Student: One phenylalanine, set in a helix, is the only aromatic residue at the site we are considering on a bacterial ABM domain-containing protein. The binder is a nanobody of 125 residues.

The target sequence: MSLKLIATLTFPADQQDKAQEVLVELIEKSQADQGCLQYECFAVDKNVAEGEPVPEGDFVVLEEWWDEEALDVHVASEHFQAFLGAFAEGEIGLKIQRLNKLD

The starting nanobody: EVQLVESGGGLVQPGGSLRLSCAASGFSFALSVIAWFRQAPGKEREGVSGIILLNGITYYADSVKGRFTISSDNAKNTVYLQMNSLRPEDTAVYYCARGFLDGWYTLDPSEYDYWGKGTLVTVSS

The two are predicted to dock like this:
């Protein structure tokens, strides 16, 4: 059974442009990873009505992988490691949710 | 197949030290949070310590801070718990558990999807 994930990413407020540039490169290379069925990144829409709470997260990645092993290889890849290395320790906030399809 | 195998439990005197290991396989190690939980007879399972493998950030229950150290060897897919200055109250079956990174550090058992079978630690004279 495939792994369906939502990854929510948060970056320092003063590094948003850098984060977007690094993510665009990561997306293209991740889509080519063996066992990648989906890898699409979206910016969280922060345009909310006055007085409403701003949504959590800066970017969301919709992912699907063949299995845990495919995901593990992706994480070990040069492009994923380069993404992590573009930021100092602890600067990337990452939250992952595993999804189960409703029938 | 996902497996978490604990080892290193045993009998030790108060004030002694013990090192637990958790060997992991069958899942994405780097995107995992690995945590140690313990359960003493007649008590609920409680969180001890955890490590976020992606960035190396660690967290601890207040009762073990300064005595226990969690660490990882990512090349061996193994997490360690160094337990120093052991007390009789530390006697329990120790379990390692895996969850996906959720952005907030937690020792809530419901956040973990895979569990080892446990290793017994007994602290007694």
């Amino acid at each position: 059974m495939s792994l369906k994930l939502i990854a929510t990413l948060t970056f320092p407020a003063d590094q948003q442009d850098k984060a977007q540039e690094v993510l665009v490169e990561l997306i293209e290379k991740s889509q080519a990873d063996q066992g990648c069925l989906q890898y699409e990144c979206f910016a969280v829409d922060k345009n909310v009505a006055e007085g409403e709470p701003v949504p959590e997260g800066d970017f969301v990645v919709l992912e699907e992988w063949w299995d845990e092993e495919a995901l593990d290889v992706h994480v070990a890849s040069e492009h994923f490691q380069a993404f992590l290395g573009a930021f100092a320790e602890g600067e990337i906030g990452l939250k992952i949710q595993r999804l189960n399809k409703l029938d | 197949e996902v497996q978490l195998v604990e080892s290193g439990g045993g009998l030790v005197q108060p004030g002694g030290s013990l090192r637990l290991s958790c060997a992991a396989s069958g899942f994405s190690f780097a995107l995992s949070v690995i945590a140690w939980f313990r359960q003493a007879p007649g008590k609920e399972r409680e969180g001890v310590s955890g490590i976020i493998l992606l960035n190396g950030i660690t967290y601890y229950a207040d009762s073990v801070k300064g005595r226990f150290t969690i660490s990882s060897d990512n090349a061996k897919n193994t997490v360690y718990l160094q337990m120093n200055s052991l007390r009789p109250e530390d006697t329990a079956v120790y379990y390692c558990a895996r969850g996906f990174l959720d952005g907030w550090y937690t020792l809530d058992p419901s956040e973990y999807d895979y569990w080892g079978k446990g290793t017994l630690v007994t602290v007694s004279s």

That phenylalanine is the target's Phe80. What should I know before we discuss changes?

Tutor: Every structure here, and every verdict on whether binding improves, comes from computation, with no experiment to confirm it. Numbering runs sequentially along each chain and follows no antibody scheme. All changes are in the nanobody, and each design is built on and compared with the current lead. At first that is the starting sequence, which has no reliably modelled position on the target.

Student: Take S28N/L31V/L101E, in CDR1 and CDR3. What do the old residues touch?

Tutor: Without a reliable pose, we can't assign them partners. The combination is predicted to be deleterious. It has no dependable pose either, so the cause is unclear.

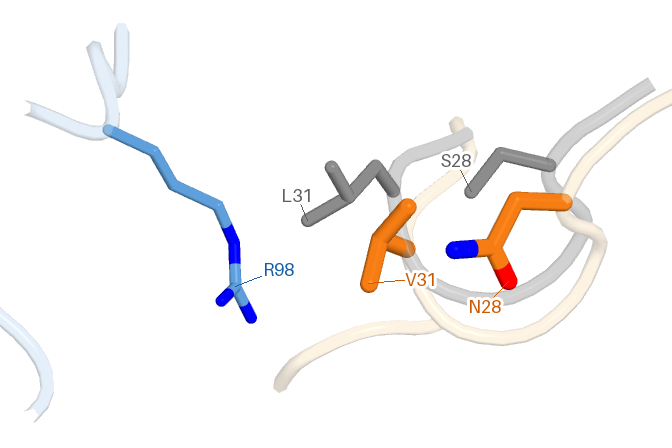
L31V and S28N near target Arg98, with the old binder laid onto the new pose; old side chains are gray, new ones orange and target residues blue. The close-ups each come from a single predicted structure, whose polar contacts are dashed; a bond that most other predictions lack is treated as absent in the text.

Student: What about R98F/Y114K, both in CDR3?

Tutor: The nanobody's Arg98 and Tyr114 have no known partners. Replacing them is predicted to be deleterious. A positive charge moves along the loop, but the placement is too uncertain to say whether that matters.

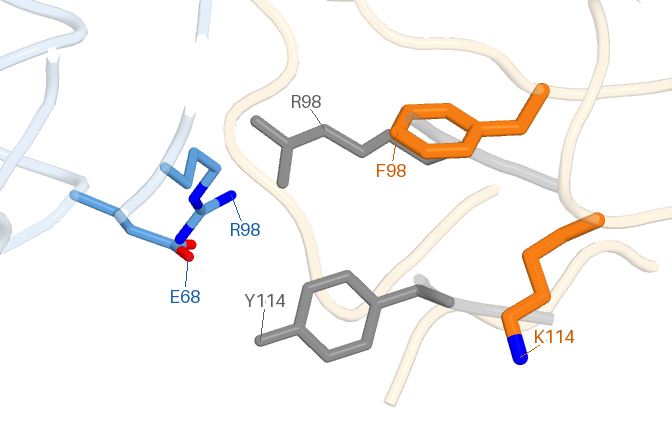
R98F and Y114K, with the target's Glu68 and Arg98.

Student: F29M/L54A/L101F alters a hydrophobic residue in each CDR.

Tutor: None of them has an established contact, and the predicted effect is deleterious. The complex stays unresolved, and no single change can be blamed.

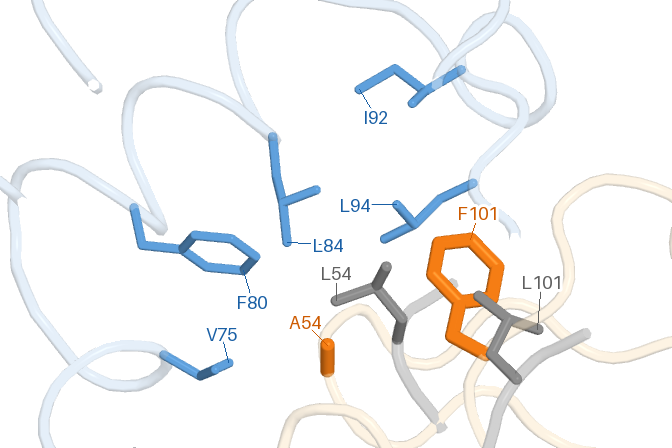
L101F and L54A, with target Val75, Phe80, Leu84, Ile92 and Leu94.

Student: And L101V/Y114P, at two of those unplaced CDR3 positions?

Tutor: This pair is predicted to be neutral, so the lead is unchanged. Valine keeps position 101 aliphatic, which may make it a mild substitution, though there is still no trustworthy pose.

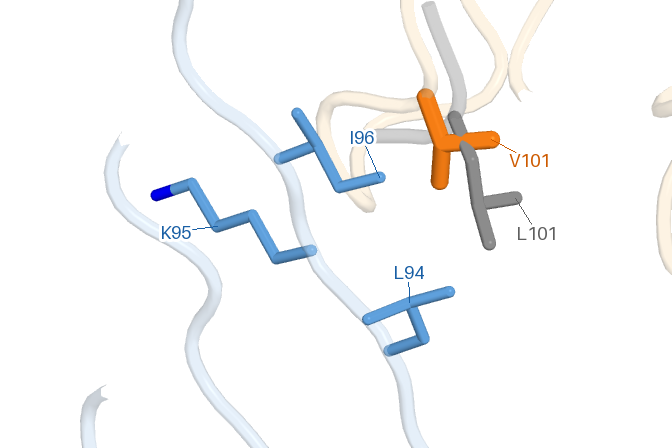
L101V, with target Leu94, Lys95 and Ile96.

Student: L54A/L101R trims one leucine and swaps another for a charged residue.

Tutor: Neither has an assigned partner yet. The design is predicted to be deleterious. Losing hydrophobic surface could be the reason, but no reliable contacts support that guess.

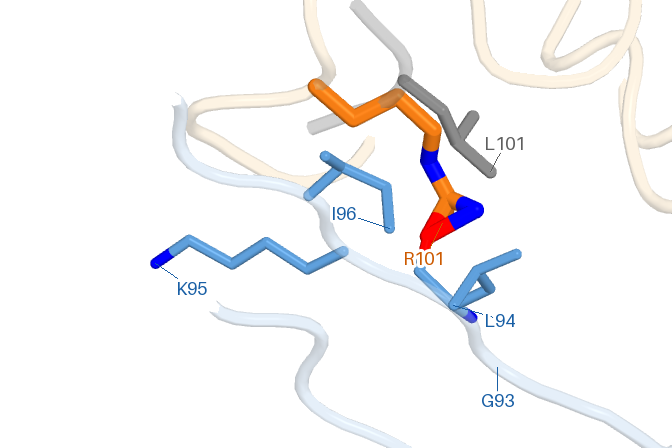
L101R, with target Gly93, Leu94, Lys95 and Ile96.

Student: How does S28Q/N55P fare, in CDR1 and CDR2?

Tutor: The contacts of Ser28 and Asn55 are unknown, and replacing both is expected to be deleterious. Proline restricts a loop's backbone, but the uncertain model can't tell us whether that is responsible.

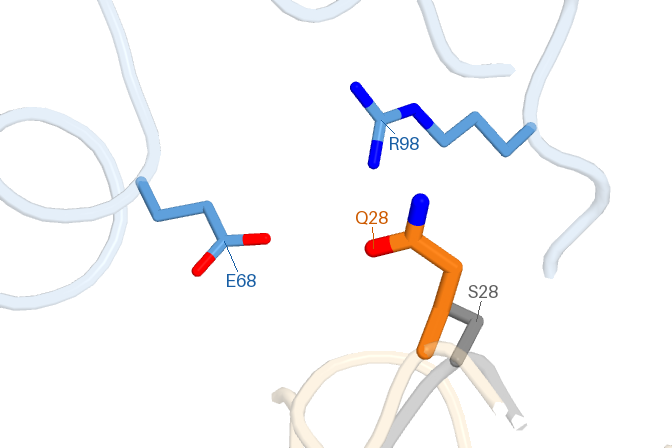
S28Q near target Glu68 and Arg98, with the old binder laid onto the new pose.

Student: L31I/D102P puts a proline in CDR3 instead.

Tutor: Again the old residues can't be placed against the target. The prediction is neutral. Isoleucine closely resembles leucine, and no convincing pose emerges.

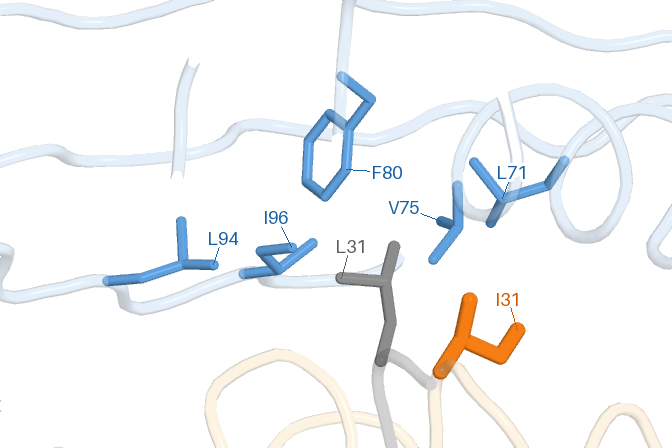
L31I, with target Leu71, Val75, Phe80, Leu94 and Ile96.

Student: Suppose G26Y/S28W adds two aromatic rings to CDR1.

Tutor: They replace small residues with no defined contacts, and are predicted to be neutral. The extra bulk doesn't settle the nanobody on the target.

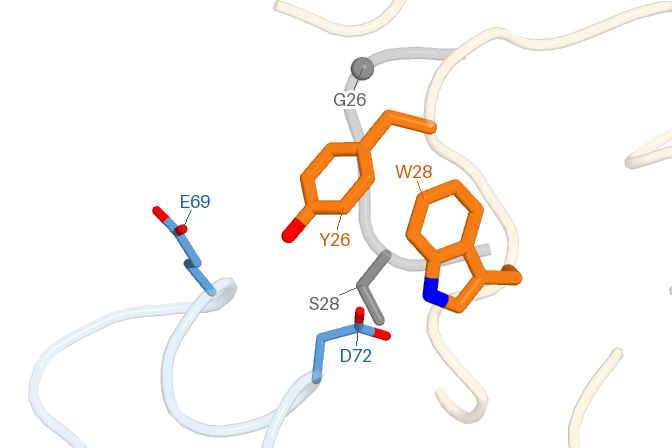
S28W and G26Y near target Glu69 and Asp72, with the old binder laid onto the new pose.

Student: And S28R alone?

Tutor: Ser28 still has no identifiable partner, and arginine there is also predicted to be neutral. The pose remains doubtful, so we keep the starting sequence.

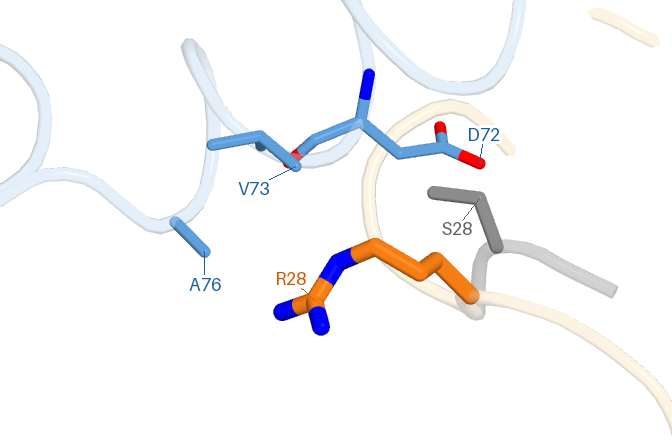
S28R near target Asp72, Val73 and Ala76, with the old binder laid onto the new pose.

Student: What happens with F100W/S110G in CDR3?

Tutor: Phe100 and Ser110 have no known contacts. The pair is predicted to be beneficial and becomes the current lead, now with a credible pose. Trp100 rests against the target's Leu3, Glu68 and Leu71, while Gly110 makes no lasting contact. The larger ring plausibly gives the loop an anchor, although glycine could help by altering its shape, and the two aren't separated.

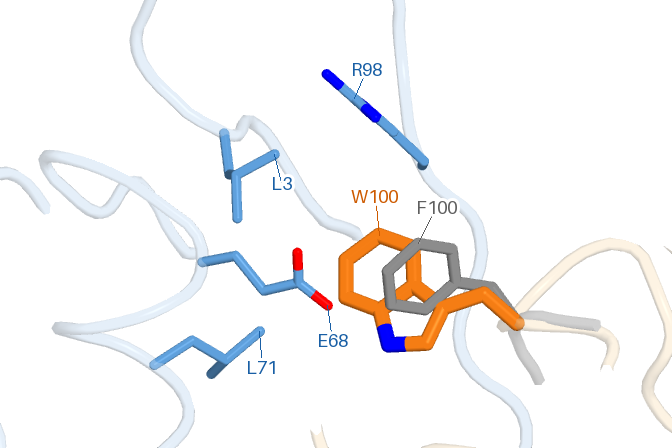
F100W near target Leu3, Glu68, Leu71 and Arg98, with the old binder laid onto the new pose.

Student: From that lead, consider S28N/L31W/W100N.

Tutor: Ser28 hydrogen-bonds to the target's Asp72, Leu31 lies against its Leu71 and Val75, and Trp100 has the contacts just described. Changing all three is predicted to be strongly deleterious, and the pose is no longer reliable. Tryptophan may crowd the helix at position 31 while asparagine gives up packing at 100, but their shares are unknown.

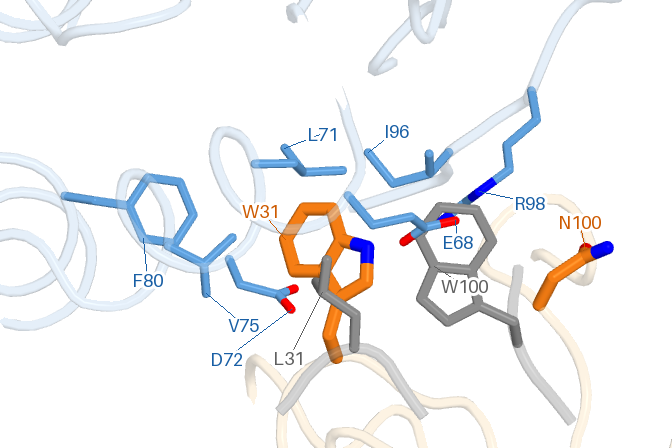
L31W and W100N, with target Glu68, Leu71, Asp72, Val75, Phe80, Ile96 and Arg98.

Student: What does L101F do by itself?

Tutor: Leu101 sits against Ile96 on a target strand. Phenylalanine is predicted to be deleterious, and leaves no dependable pose. Both side chains are hydrophobic, so shape probably matters. That fits the earlier designs, where valine appeared in a neutral one, and glutamate, arginine and phenylalanine in deleterious ones.

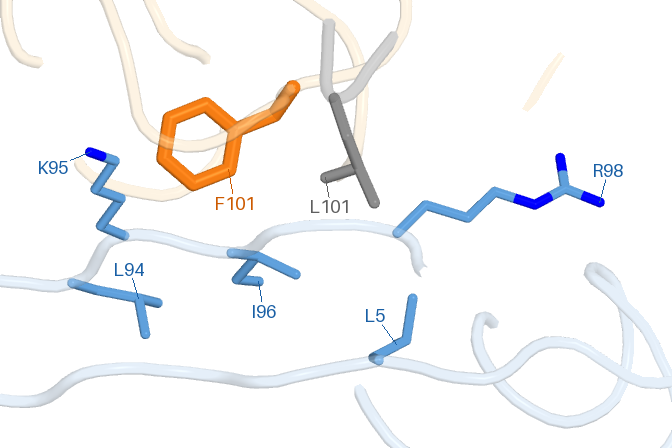
L101F laid onto the earlier design's pose, with target Leu5, Leu94, Lys95, Ile96 and Arg98.

Student: A30E/L54Q makes CDR1 and CDR2 more polar.

Tutor: Ala30 only grazes the target's Val75, and Leu54 leans on its Leu94. The predicted result is strongly deleterious, with the placement becoming uncertain. Both new side chains would face greasy surface, where polar groups may lose water without finding a partner. Either could be responsible.

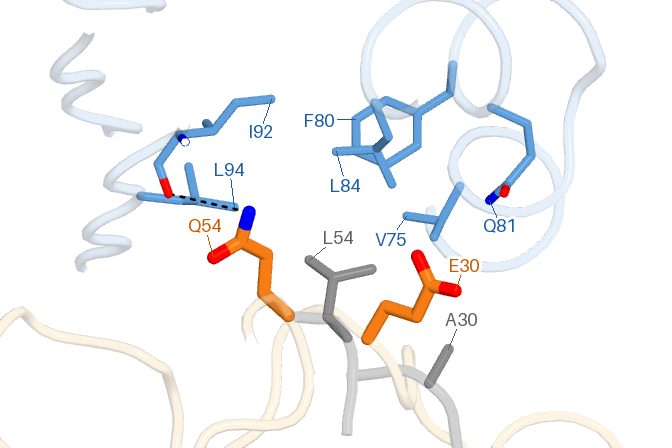
L54Q and A30E, with target Val75, Phe80, Gln81, Leu84, Ile92 and Leu94.

Student: How about S28M/R98Y/Y105I?

Tutor: Ser28 hydrogen-bonds to target Asp72, the nanobody's Arg98 forms a salt bridge with target Glu68, and Tyr105 hydrogen-bonds to the backbone of target Leu94. This design is predicted to be deleterious and has no clear pose. Giving up those polar interactions together is a likely cause, though it doesn't establish any one as essential.

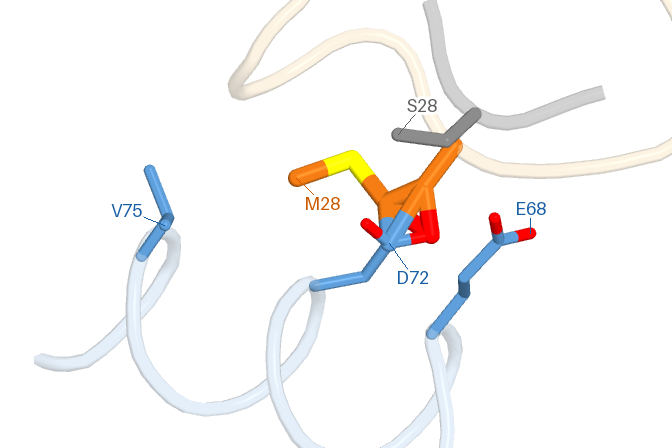
S28M, with target Glu68, Asp72 and Val75.

Student: G103F puts a ring where CDR3 has no side chain.

Tutor: Gly103 has no persistent contact with the target. The change is predicted to be strongly beneficial, giving a new current lead. Phe103 packs against target Ile92, Gly93 and Leu94, and its backbone hydrogen-bonds to that of Leu94. The ring probably covers hydrophobic surface while helping the loop line up along the strand.

The whole pose shifts too. Ser28 gains a backbone hydrogen bond involving target Glu68, Leu31 reaches target Ile96, and Trp100 leaves target Leu3 and Glu68 and picks up Leu5. The salt bridge from the nanobody's Arg98 to Glu68 disappears, so this arrangement apparently manages without it.

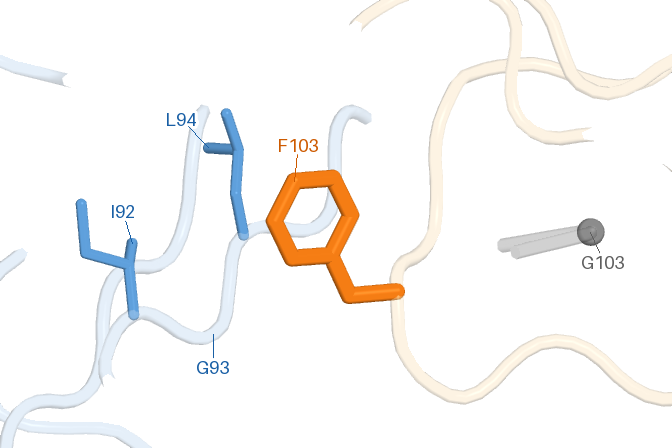
G103F near target Ile92, Gly93 and Leu94, with the old binder laid onto the new pose.

Student: In this new pose, what would W100D do?

Tutor: Trp100 now nestles among the target's Leu5, Leu71, Ile96 and Arg98. Aspartate is predicted to be deleterious. It forms a salt bridge with that arginine and a hydrogen bond to its backbone, but the hydrophobic contacts go, and Leu31 loses touch with target Ile96. In this design, the charge pair seems not to repay the lost packing.

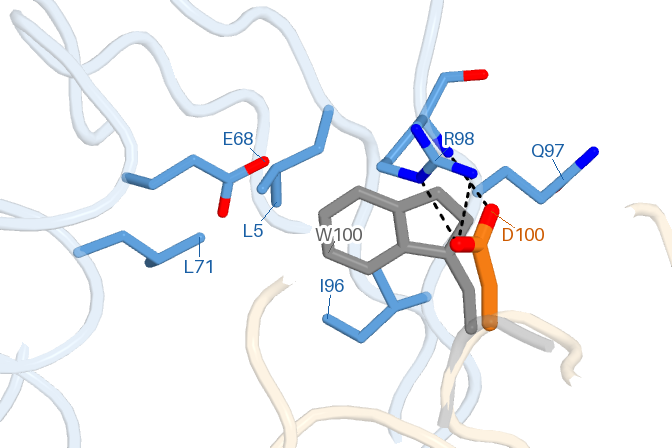
W100D, with target Leu5, Glu68, Leu71, Ile96, Gln97 and Arg98.

Student: F29Y/L53A/Y105F spans all three CDRs.

Tutor: Phe29 just brushes target Asp72, and neither Leu53 nor, in this pose, Tyr105 holds a contact. Together the changes are predicted to be beneficial, and this becomes the current lead. Tyr29 still only brushes Asp72, and Ala53 and Phe105 make no regular contact, so the interface doesn't explain the gain. An effect on loop shape is possible.

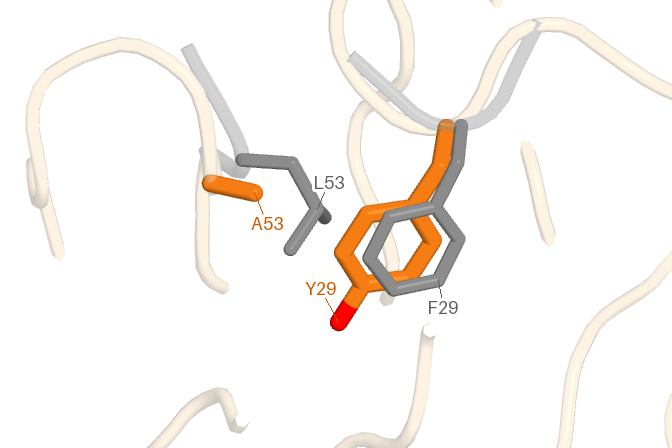
F29Y and L53A, with no target residue close enough to be drawn.

Student: What about L54K in CDR2?

Tutor: Leu54 now packs against the target's Phe80 and Leu84. Lysine is predicted to be strongly deleterious, and the pose loses its reliability. A charge is probably costly on this nonpolar patch. Alanine and glutamine here also appeared only in deleterious designs, which suggests a need for hydrophobic bulk, though only lysine is seen in isolation.

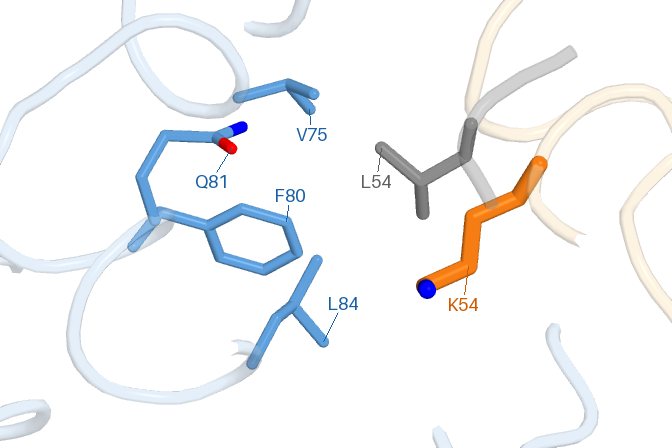
L54K, with target Val75, Phe80, Gln81 and Leu84.

Student: And W100D/W104D, replacing both CDR3 tryptophans?

Tutor: Trp100 contacts target Leu5, Leu71, Ile96 and Arg98, while Trp104 covers Thr10, Ile92 and Gly93. The pair is predicted to be neutral, so the lead stays. Asp100 touches the target's Arg98 and hydrogen-bonds to its backbone, Asp104 has no stable contact, and the nanobody's own Arg98 comes close to the target's, like charge to like. These contacts don't explain why so much packing can go without a penalty. W100D alone was predicted to be deleterious in the previous lead, so its cost seems to depend on the surrounding sequence.

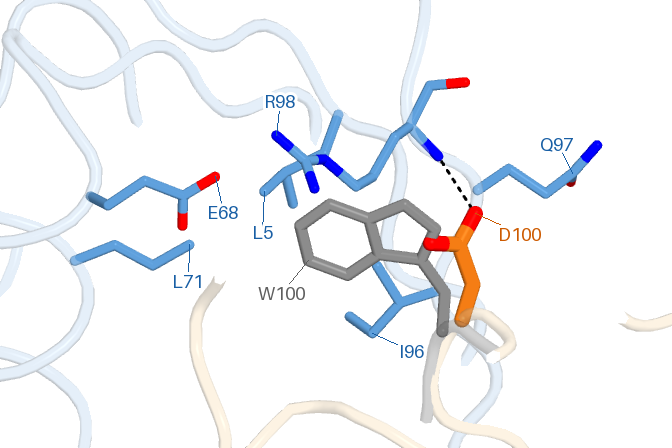
W100D, with target Leu5, Glu68, Leu71, Ile96, Gln97 and Arg98.

Student: Which design comes out best overall?

Tutor: The one carrying F29Y/L53A/F100W/G103F/Y105F/S110G. It is predicted to bind far better than the start, and its interface is modelled with confidence.

Its sequence: EVQLVESGGGLVQPGGSLRLSCAASGFSYALSVIAWFRQAPGKEREGVSGIIALNGITYYADSVKGRFTISSDNAKNTVYLQMNSLRPEDTAVYYCARGWLDFWFTLDPGEYDYWGKGTLVTVSS

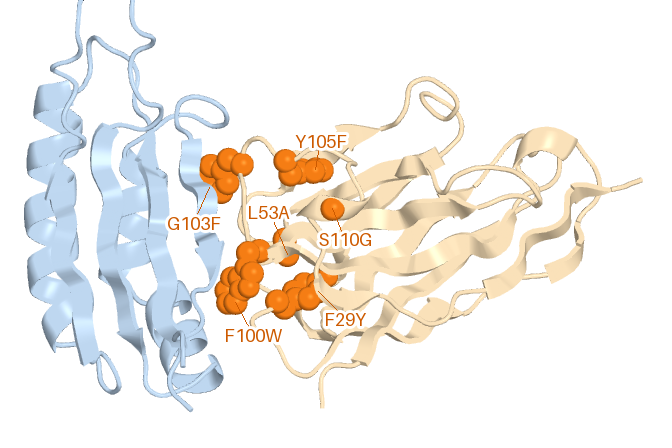
The whole final complex, with the target pale blue, the binder pale orange and side chains that differ from the start as orange spheres.

Student: So what does this target want from a binder?

Tutor: The predictions favor hydrophobic coverage of its helices and the neighboring strand, with backbone pairing along that strand. Nanobody Leu101 and Phe103 make backbone hydrogen bonds to target Ile96 and Leu94 respectively. Phenylalanine at 103, packing on Leu84, Ile92, Gly93 and Leu94, is the clearest single gain. Position 101 suits an aliphatic side chain against Leu94 and Ile96, and position 54 a leucine against Phe80 and Leu84.

With less direct evidence, they favor keeping Leu31 against target Leu71 and Val75, and Ser28 hydrogen-bonding to Glu68 and Asp72. Trp100 and Trp104 add broad packing, and Asp102 lies against target Lys95, but the neutral double aspartate design cautions against calling either tryptophan indispensable.

The predictions argue against a charge at 54, phenylalanine at 101, and polar replacements facing the greasy helical surface. They also suggest that a new salt bridge need not make up for the hydrophobic contacts it displaces.